Scientist: The target is Mycobacterium ethyl tert-butyl ether degradation protein EthD: MPKAVLIVYTNPVSPERDAEYNKWYDETHLPEVLAVDGFVAASRYRVSAAQAKGVEAPPHRYVSVYEADTEDPQGLLDAMLEGAKDMHLSDSCDLRNASAALWEEITPRVTRA

The starting minibinder is: MSEEEAKELERISPQTFVLQMTGGYAKKNVEESKGKYPEEDIKEAEAFLKEADEAFAKDEPISIPLFYRLQDKLLDILEKFR

In silico complex, binder last:
């Protein structure tokens, strides 16, 4: 089964709403996205305070990685768009400055020998 | 990378997918608000959602100014019909 990841960058609308945003994301949003056929797992990351010297701060503090198994990547995205009608959005999430794109796997996972 | 492949990658707009998802969220809120809000407000929102869908149906990238105009209105709809 061909593999892909949907990588989504978002921020809370303000620092004061960070906890509300993360609670909604973890408890509501991740399960709703994973309910779309083709998505099999998800992980979320926060920008680390540990960075190489001189690294400019990225525009987003949070990234979600949705792992998918699909022979129809466009169909997966269409299904997610259709599924949005059943999803619950928090106004603590800054959708004005969000970005999302699907990335197709070209090299299967390589592990340490 | 071929010149054709490079052109296709230039057409990718990560903001466009977010815009389309926001449209879906707004449709859900408007549908759930029928009978709870003035009918003219519902009809106005539905007309805009149709206009947004027509913009998404075009086979071309959405310009940055158009993206923000559409996204700001969609977010207003989400807030109004909470």
């Amino acid at each position: 089964m061909p593999k892909a990841v949907l990588i989504v960058y978002t921020n809370p609308v303000s620092p004061e709403r960070d906890a509300e945003y993360n609670k909604w994301y973890d408890e509501t949003h991740l399960p709703e996205v994973l309910a779309v056929d083709g998505f099999v797992a998800a992980s979320r990351y926060r920008v680390s305070a540990a960075q190489a010297k001189g690294v400019e701060a990225p525009p987003h503090r949070y990234v979600s990685v949705y792992e998918a198994d699909t022979e129809d990547p466009q169909g997966l995205l269409d299904a997610m768009l259709e599924g949005a009608k059943d999803m619950h959005l928090s106004d603590s999430c800054d959708l004005r400055n969000a970005s999302a794109a699907l990335w197709e796997e070209i090299t299967p996972r390589v592990t340490r020998a | 990378m071929s010149e054709e492949e490079a052109k296709e990658l230039e057409r990718i707009s990560p903001q466009t997918f977010v815009l389309q998802m926001t449209g879906g969220y707004a449709k859900k809120n408007v549908e759930e608000s029928k009978g709870k809000y003035p009918e003219e407000d519902i009809k106005e929102a539905e007309a805009f959602l149709k206009e947004a869908d027509e913009a998404f149906a075009k086979d071309e990238p959405i310009s940055i100014p158009l993206f923000y105009r559409l996204q700001d209105k969609l977010l207003d709809i989400l807030e109004k019909f909470r």

Colleague: Every structure, gain, loss and neutral effect here is computed rather than measured.

Scientist: What does the binder mutant F67→V/L78→H do?

Colleague: In helix 3, F67 grazes target R96 and L78 rests against target L89. Predicted affinity is about the same, so the parent sequence stays. V67 makes no steady contact, while H78 still meets L89, which may explain the tolerance.

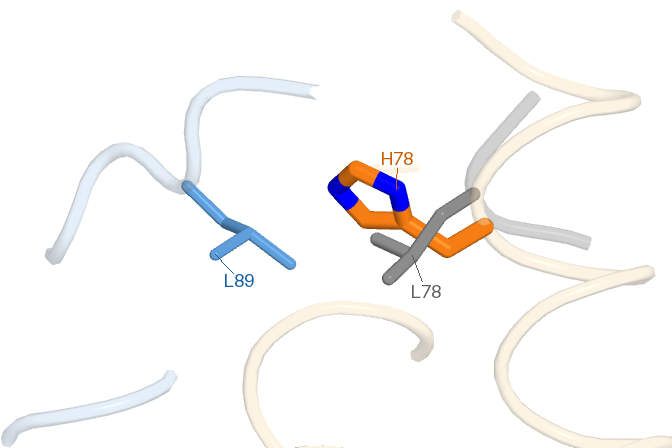
L78→H is shown beside target L89, with the old side chain gray, the new one orange and the target blue. Here and below, any dashes link polar atoms that lie close in one sampled model; only those that persist from model to model count as bonds in the text.

Scientist: What about G24→M in helix 1?

Colleague: The glycine only brushes target A84. This brings a large predicted gain, and the mutant becomes the parent sequence. M24 lies against target L81 and A84, probably covering hydrophobic helix surface that glycine leaves exposed.

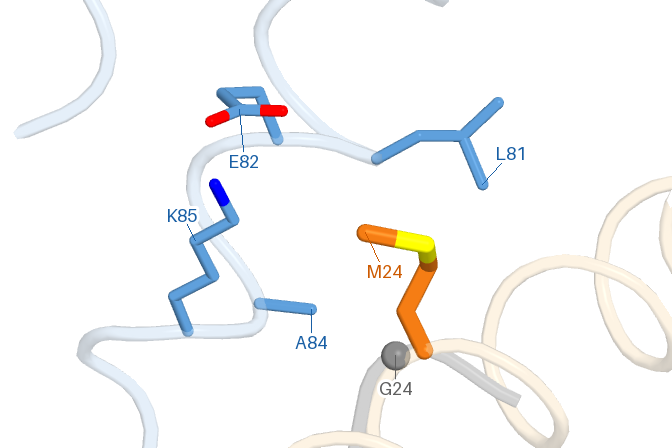
G24→M is shown with target L81, E82, A84 and K85.

Scientist: And R11→E/V18→I, in the same helix?

Colleague: R11 has no steady contact, while V18 touches target A98, S99 and A100. The modelled interaction gets stronger, and both substitutions are kept. I18 has the same partners and E11 has none. The larger isoleucine may fit more snugly, but neither substitution can be credited alone.

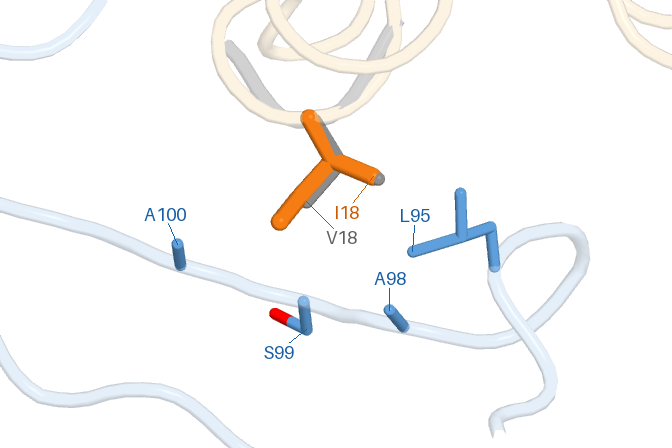
V18→I is shown with target A98, S99 and A100.

Scientist: How does K28→S fare?

Colleague: K28, in helix 1, leans on target K85. The substitution is expected to reduce affinity and is dropped. Serine still touches K85 and hydrogen-bonds to its backbone, but perhaps cannot replace the packing of lysine's long chain.

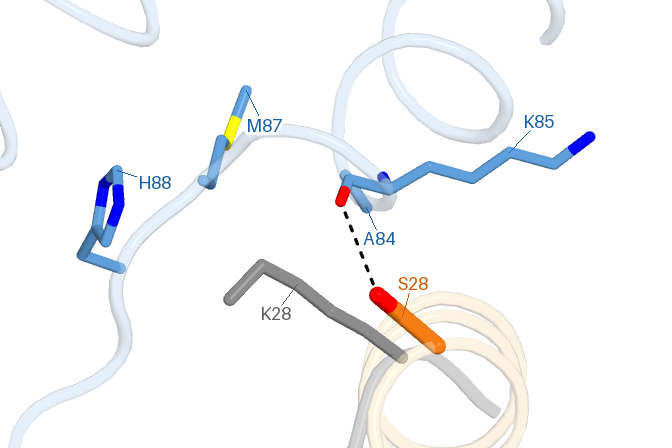
K28→S is shown with target A84, K85 and M87.

Scientist: What happens with M24→F/R82→Q?

Colleague: In the parent sequence, M24 covers target L81, A84 and K85, and the binder's terminal R82 forms a salt bridge with target D91. There is a large predicted loss, so neither is kept. F24 retains its neighbours, but Q82 scarcely reaches D91, and binder Y25 and K28 lose their packing against A84 and K85. The rigid ring, the missing bridge or both could be responsible.

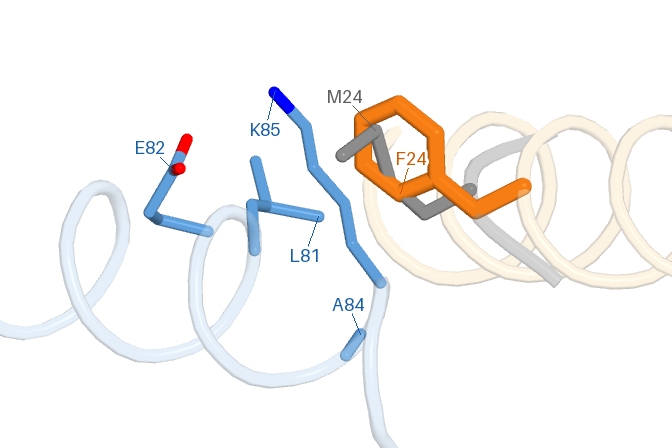
M24→F is shown with target L81, A84 and K85.

Scientist: What does F17→I do?

Colleague: F17, in helix 1, sits against target L77, M80 and L81. The modelled interaction gets weaker, and phenylalanine stays. Isoleucine touches the same residues plus target A100, but its branched shape may suit this hydrophobic patch less well than a flat, nonpolar ring.

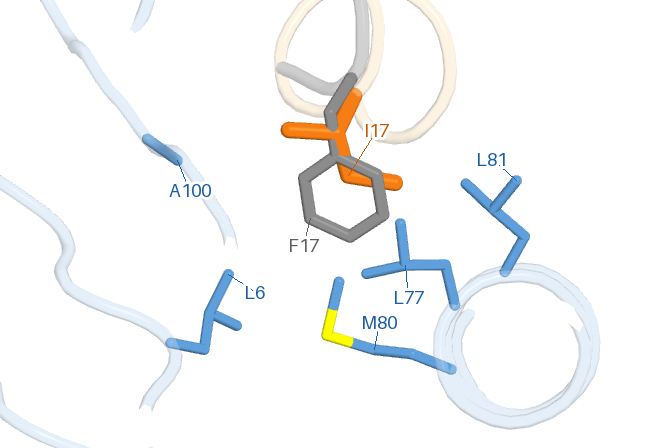
F17→I is shown with target L77, M80, L81 and A100.

Scientist: And Q71→Y, in helix 3?

Colleague: Q71 lies against target R96 and hydrogen-bonds to both its backbone and side chain. Tyrosine is expected to reduce affinity sharply and is not adopted. It bonds to the backbone of target L95 instead, which apparently cannot make up for glutamine's hold on R96.

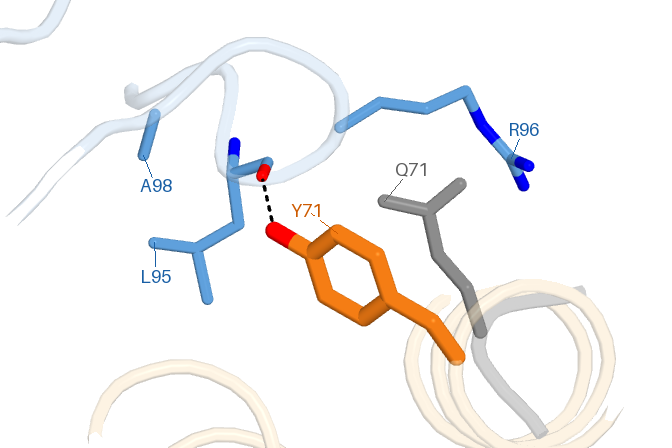
Q71→Y is shown with target L95, R96 and A98.

Scientist: What about M24→Y on its own?

Colleague: This replaces the methionine lying across target L81, A84 and K85. The predicted loss is large, so M24 remains. Tyrosine reaches the same residues, but binder Y25 again loses A84 and binder K28 loses K85. Since phenylalanine shows the same pattern, a ring here probably disturbs neighbouring packing that flexible methionine allows.

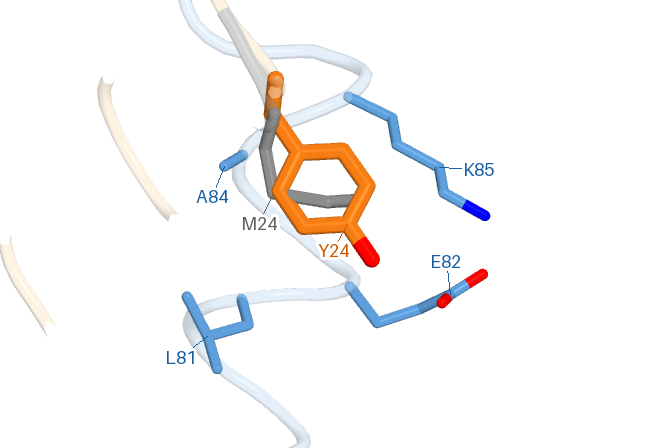
M24→Y is shown with target L81, A84 and K85.

Scientist: How does the mutant M21→R/D72→R behave?

Colleague: M21, in helix 1, nestles against target M80, L81 and A84, while D72, in helix 3, forms a salt bridge with target R96. The modelled interaction gets much weaker, and the parent sequence stands. The mutant cannot be placed reliably on the target, so its contacts are unknown. Burying a charge in a hydrophobic patch and putting a like charge beside R96 are both plausible causes.

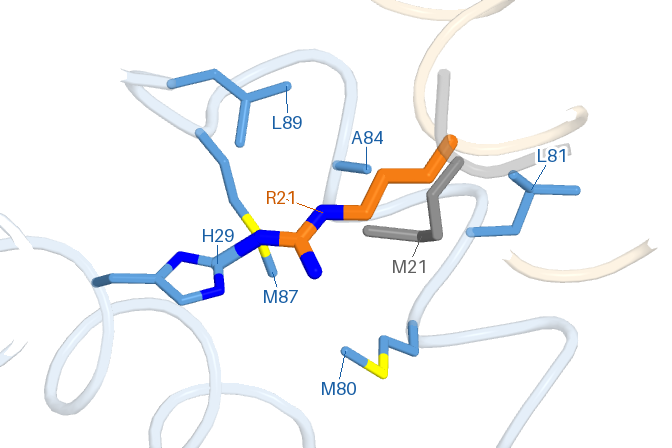
M21→R is shown with target M80, L81 and A84.

Scientist: And D41→K?

Colleague: D41 sits in helix 2 without a stable target contact. Predicted affinity is essentially unchanged, and the substitution is not carried forward. Lysine finds no partner either, which is probably why reversing the charge matters so little.

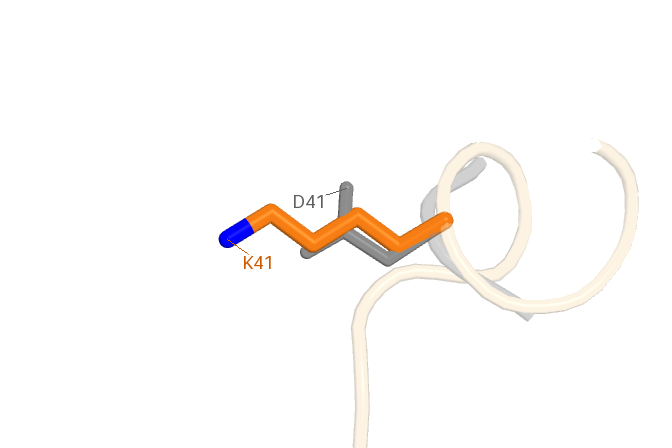
D41→K is shown with no target residue near enough to draw.

Scientist: What comes of Y25→Q/R82→V?

Colleague: Y25, in helix 1, spans target A84, L89 and L95, and R82 pairs with target D91. A large predicted loss rules this mutant out. Q25 touches L89 and bonds to its backbone but gives up the other partners, and V82 has no lasting contact. Reduced packing and the lost salt bridge may both contribute.

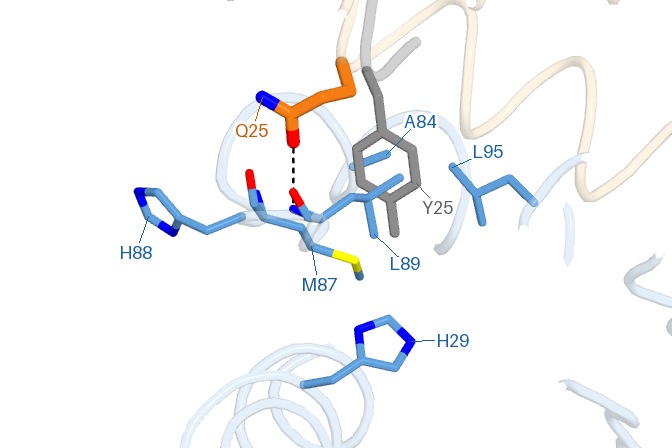
Y25→Q is shown with target A84, M87, L89 and L95.

Scientist: What does F17→Y do?

Colleague: It adds a hydroxyl to the ring that meets target L77, M80 and L81. The modelled interaction gets far weaker, so F17 is retained. Tyrosine hydrogen-bonds to the backbone of L77 and still touches L77 and L81, but loses M80. Accommodating the polar group may shift the ring out of its hydrophobic seat.

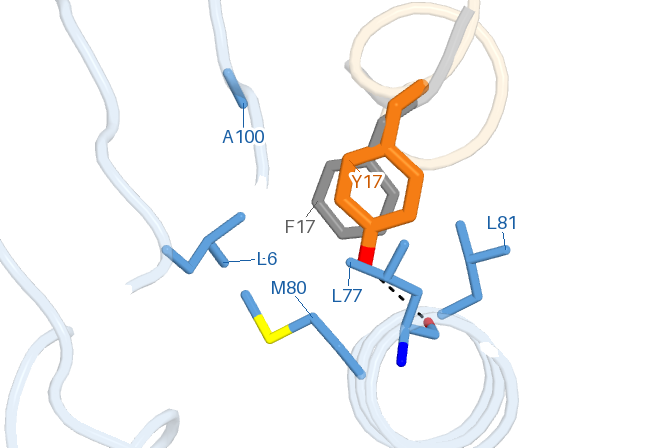
F17→Y is shown with target L77, M80 and L81.

Scientist: And Q15→F/Q20→I, both in helix 1?

Colleague: Q15 skims target A100, and Q20 rests on target L81. The pair is expected to reduce affinity greatly and is discarded. No dependable bound structure emerges, so contacts cannot explain the result or single out either substitution.

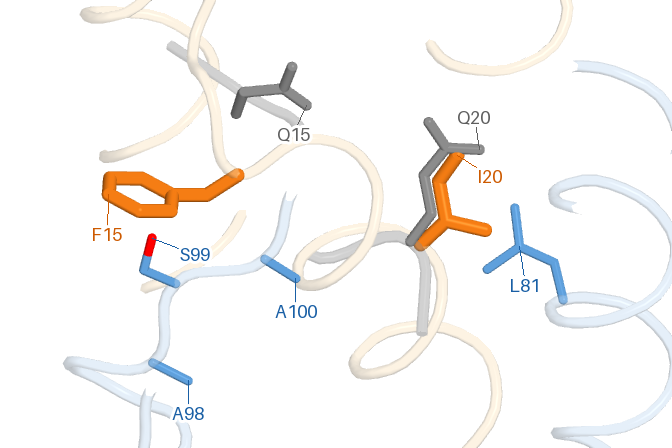
Q15→F/Q20→I is shown with target L81, A98, S99 and A100.

Scientist: How about K28→D?

Colleague: This replaces the lysine lying against target K85. The predicted loss is large, and K28 stays. Aspartate hardly reaches K85, and binder Q71 trades target R96 for the backbone of L95, as it also does in the serine mutant. Both results suggest that length matters here, even when the shorter residue's charge complements K85.

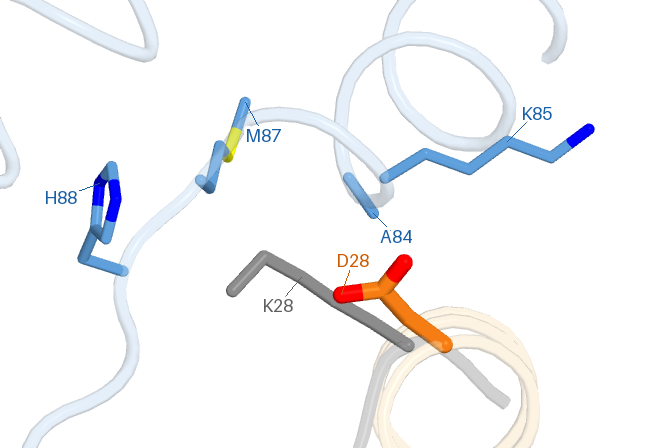
K28→D is shown with target A84, K85 and M87.

Scientist: What happens with G23→F/M24→R?

Colleague: G23, in helix 1, has no steady partner, while M24 contacts target L81, A84 and K85. The modelled interaction gets weaker, leaving the parent sequence as it is. F23 does not engage the target. R24 keeps L81 and A84, bonds to the L81 backbone and forms a salt bridge with target E82, but loses K85, and binder Q71 lets go of target R96. The new polar contacts may not repay those losses, though an effect of F23 cannot be excluded.

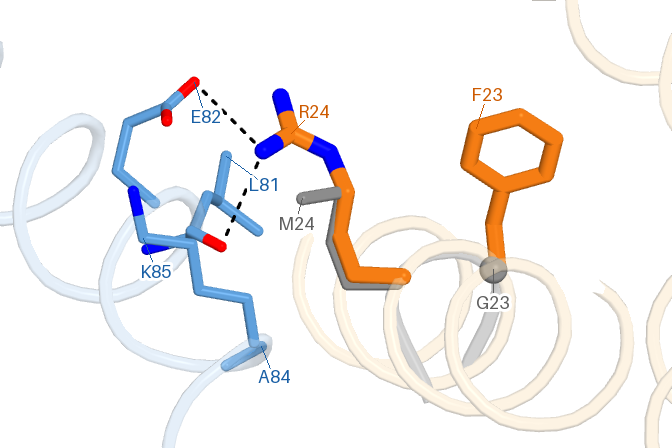
G23→F/M24→R is shown with target L81, E82, A84 and K85.

Scientist: And Q15→K?

Colleague: Q15 makes only glancing contact with target A100. Lysine is expected to enhance affinity and is kept. It lightly brushes target R96, N97, A98 and S99, while binder P14 gains packing against S99 and a backbone hydrogen bond with A100. The benefit may be indirect, through better seating of helix 1 against the target strand.

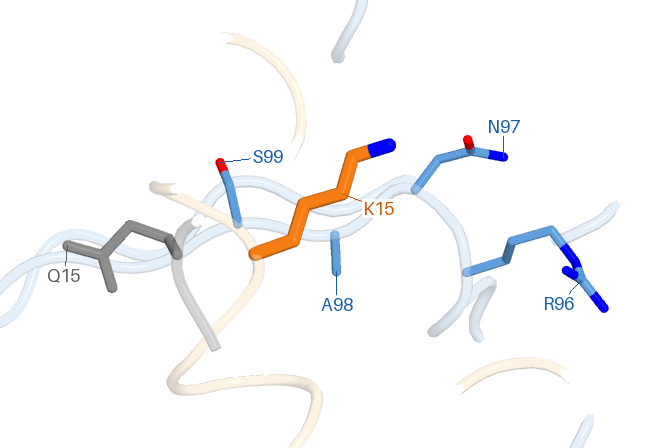
Q15→K is shown with target R96, N97, A98 and S99, with the old binder laid onto the new pose.

Scientist: Which design is best overall?

Colleague: The one carrying R11→E/Q15→K/V18→I/G24→M, with a large predicted gain over the start: MSEEEAKELEEISPKTFILQMTGMYAKKNVEESKGKYPEEDIKEAEAFLKEADEAFAKDEPISIPLFYRLQDKLLDILEKFR

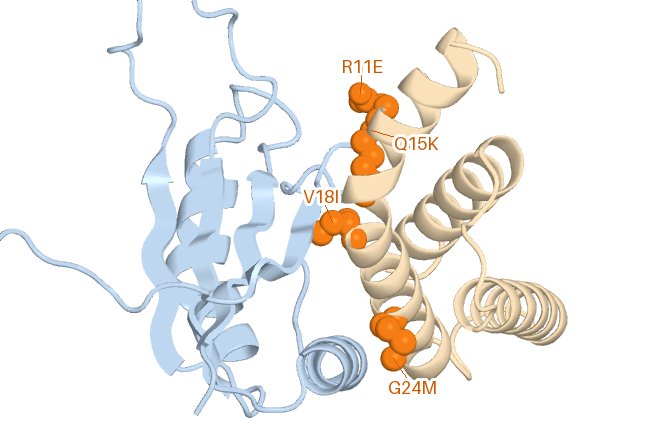
The final complex is shown with the target pale blue, the binder pale orange and the side chains that differ from the start as orange spheres.

Scientist: So what does this target want from a binder?

Colleague: The predictions favor nonpolar packing along the target helix from L77 to K85, using binder F17, M21 and a flexible M24. Beside them, binder Y25 reaches target A84, M87 and L89, and a long K28 meets K85. Binder P14 and I18 cover target A98 to A100, with lysine preferred to glutamine at binder position 15. The polar anchors are binder Q71 and D72 on target R96, and binder R82 on target D91. The evidence for I18, M21, Y25, D72 and R82 comes only from contacts and paired substitutions.

In the binder, the predictions disfavor aromatic rings at 24, isoleucine or tyrosine at 17, short side chains at 28 and tyrosine at 71. A new hydrogen bond does not appear to be worth disturbing packing that already fits.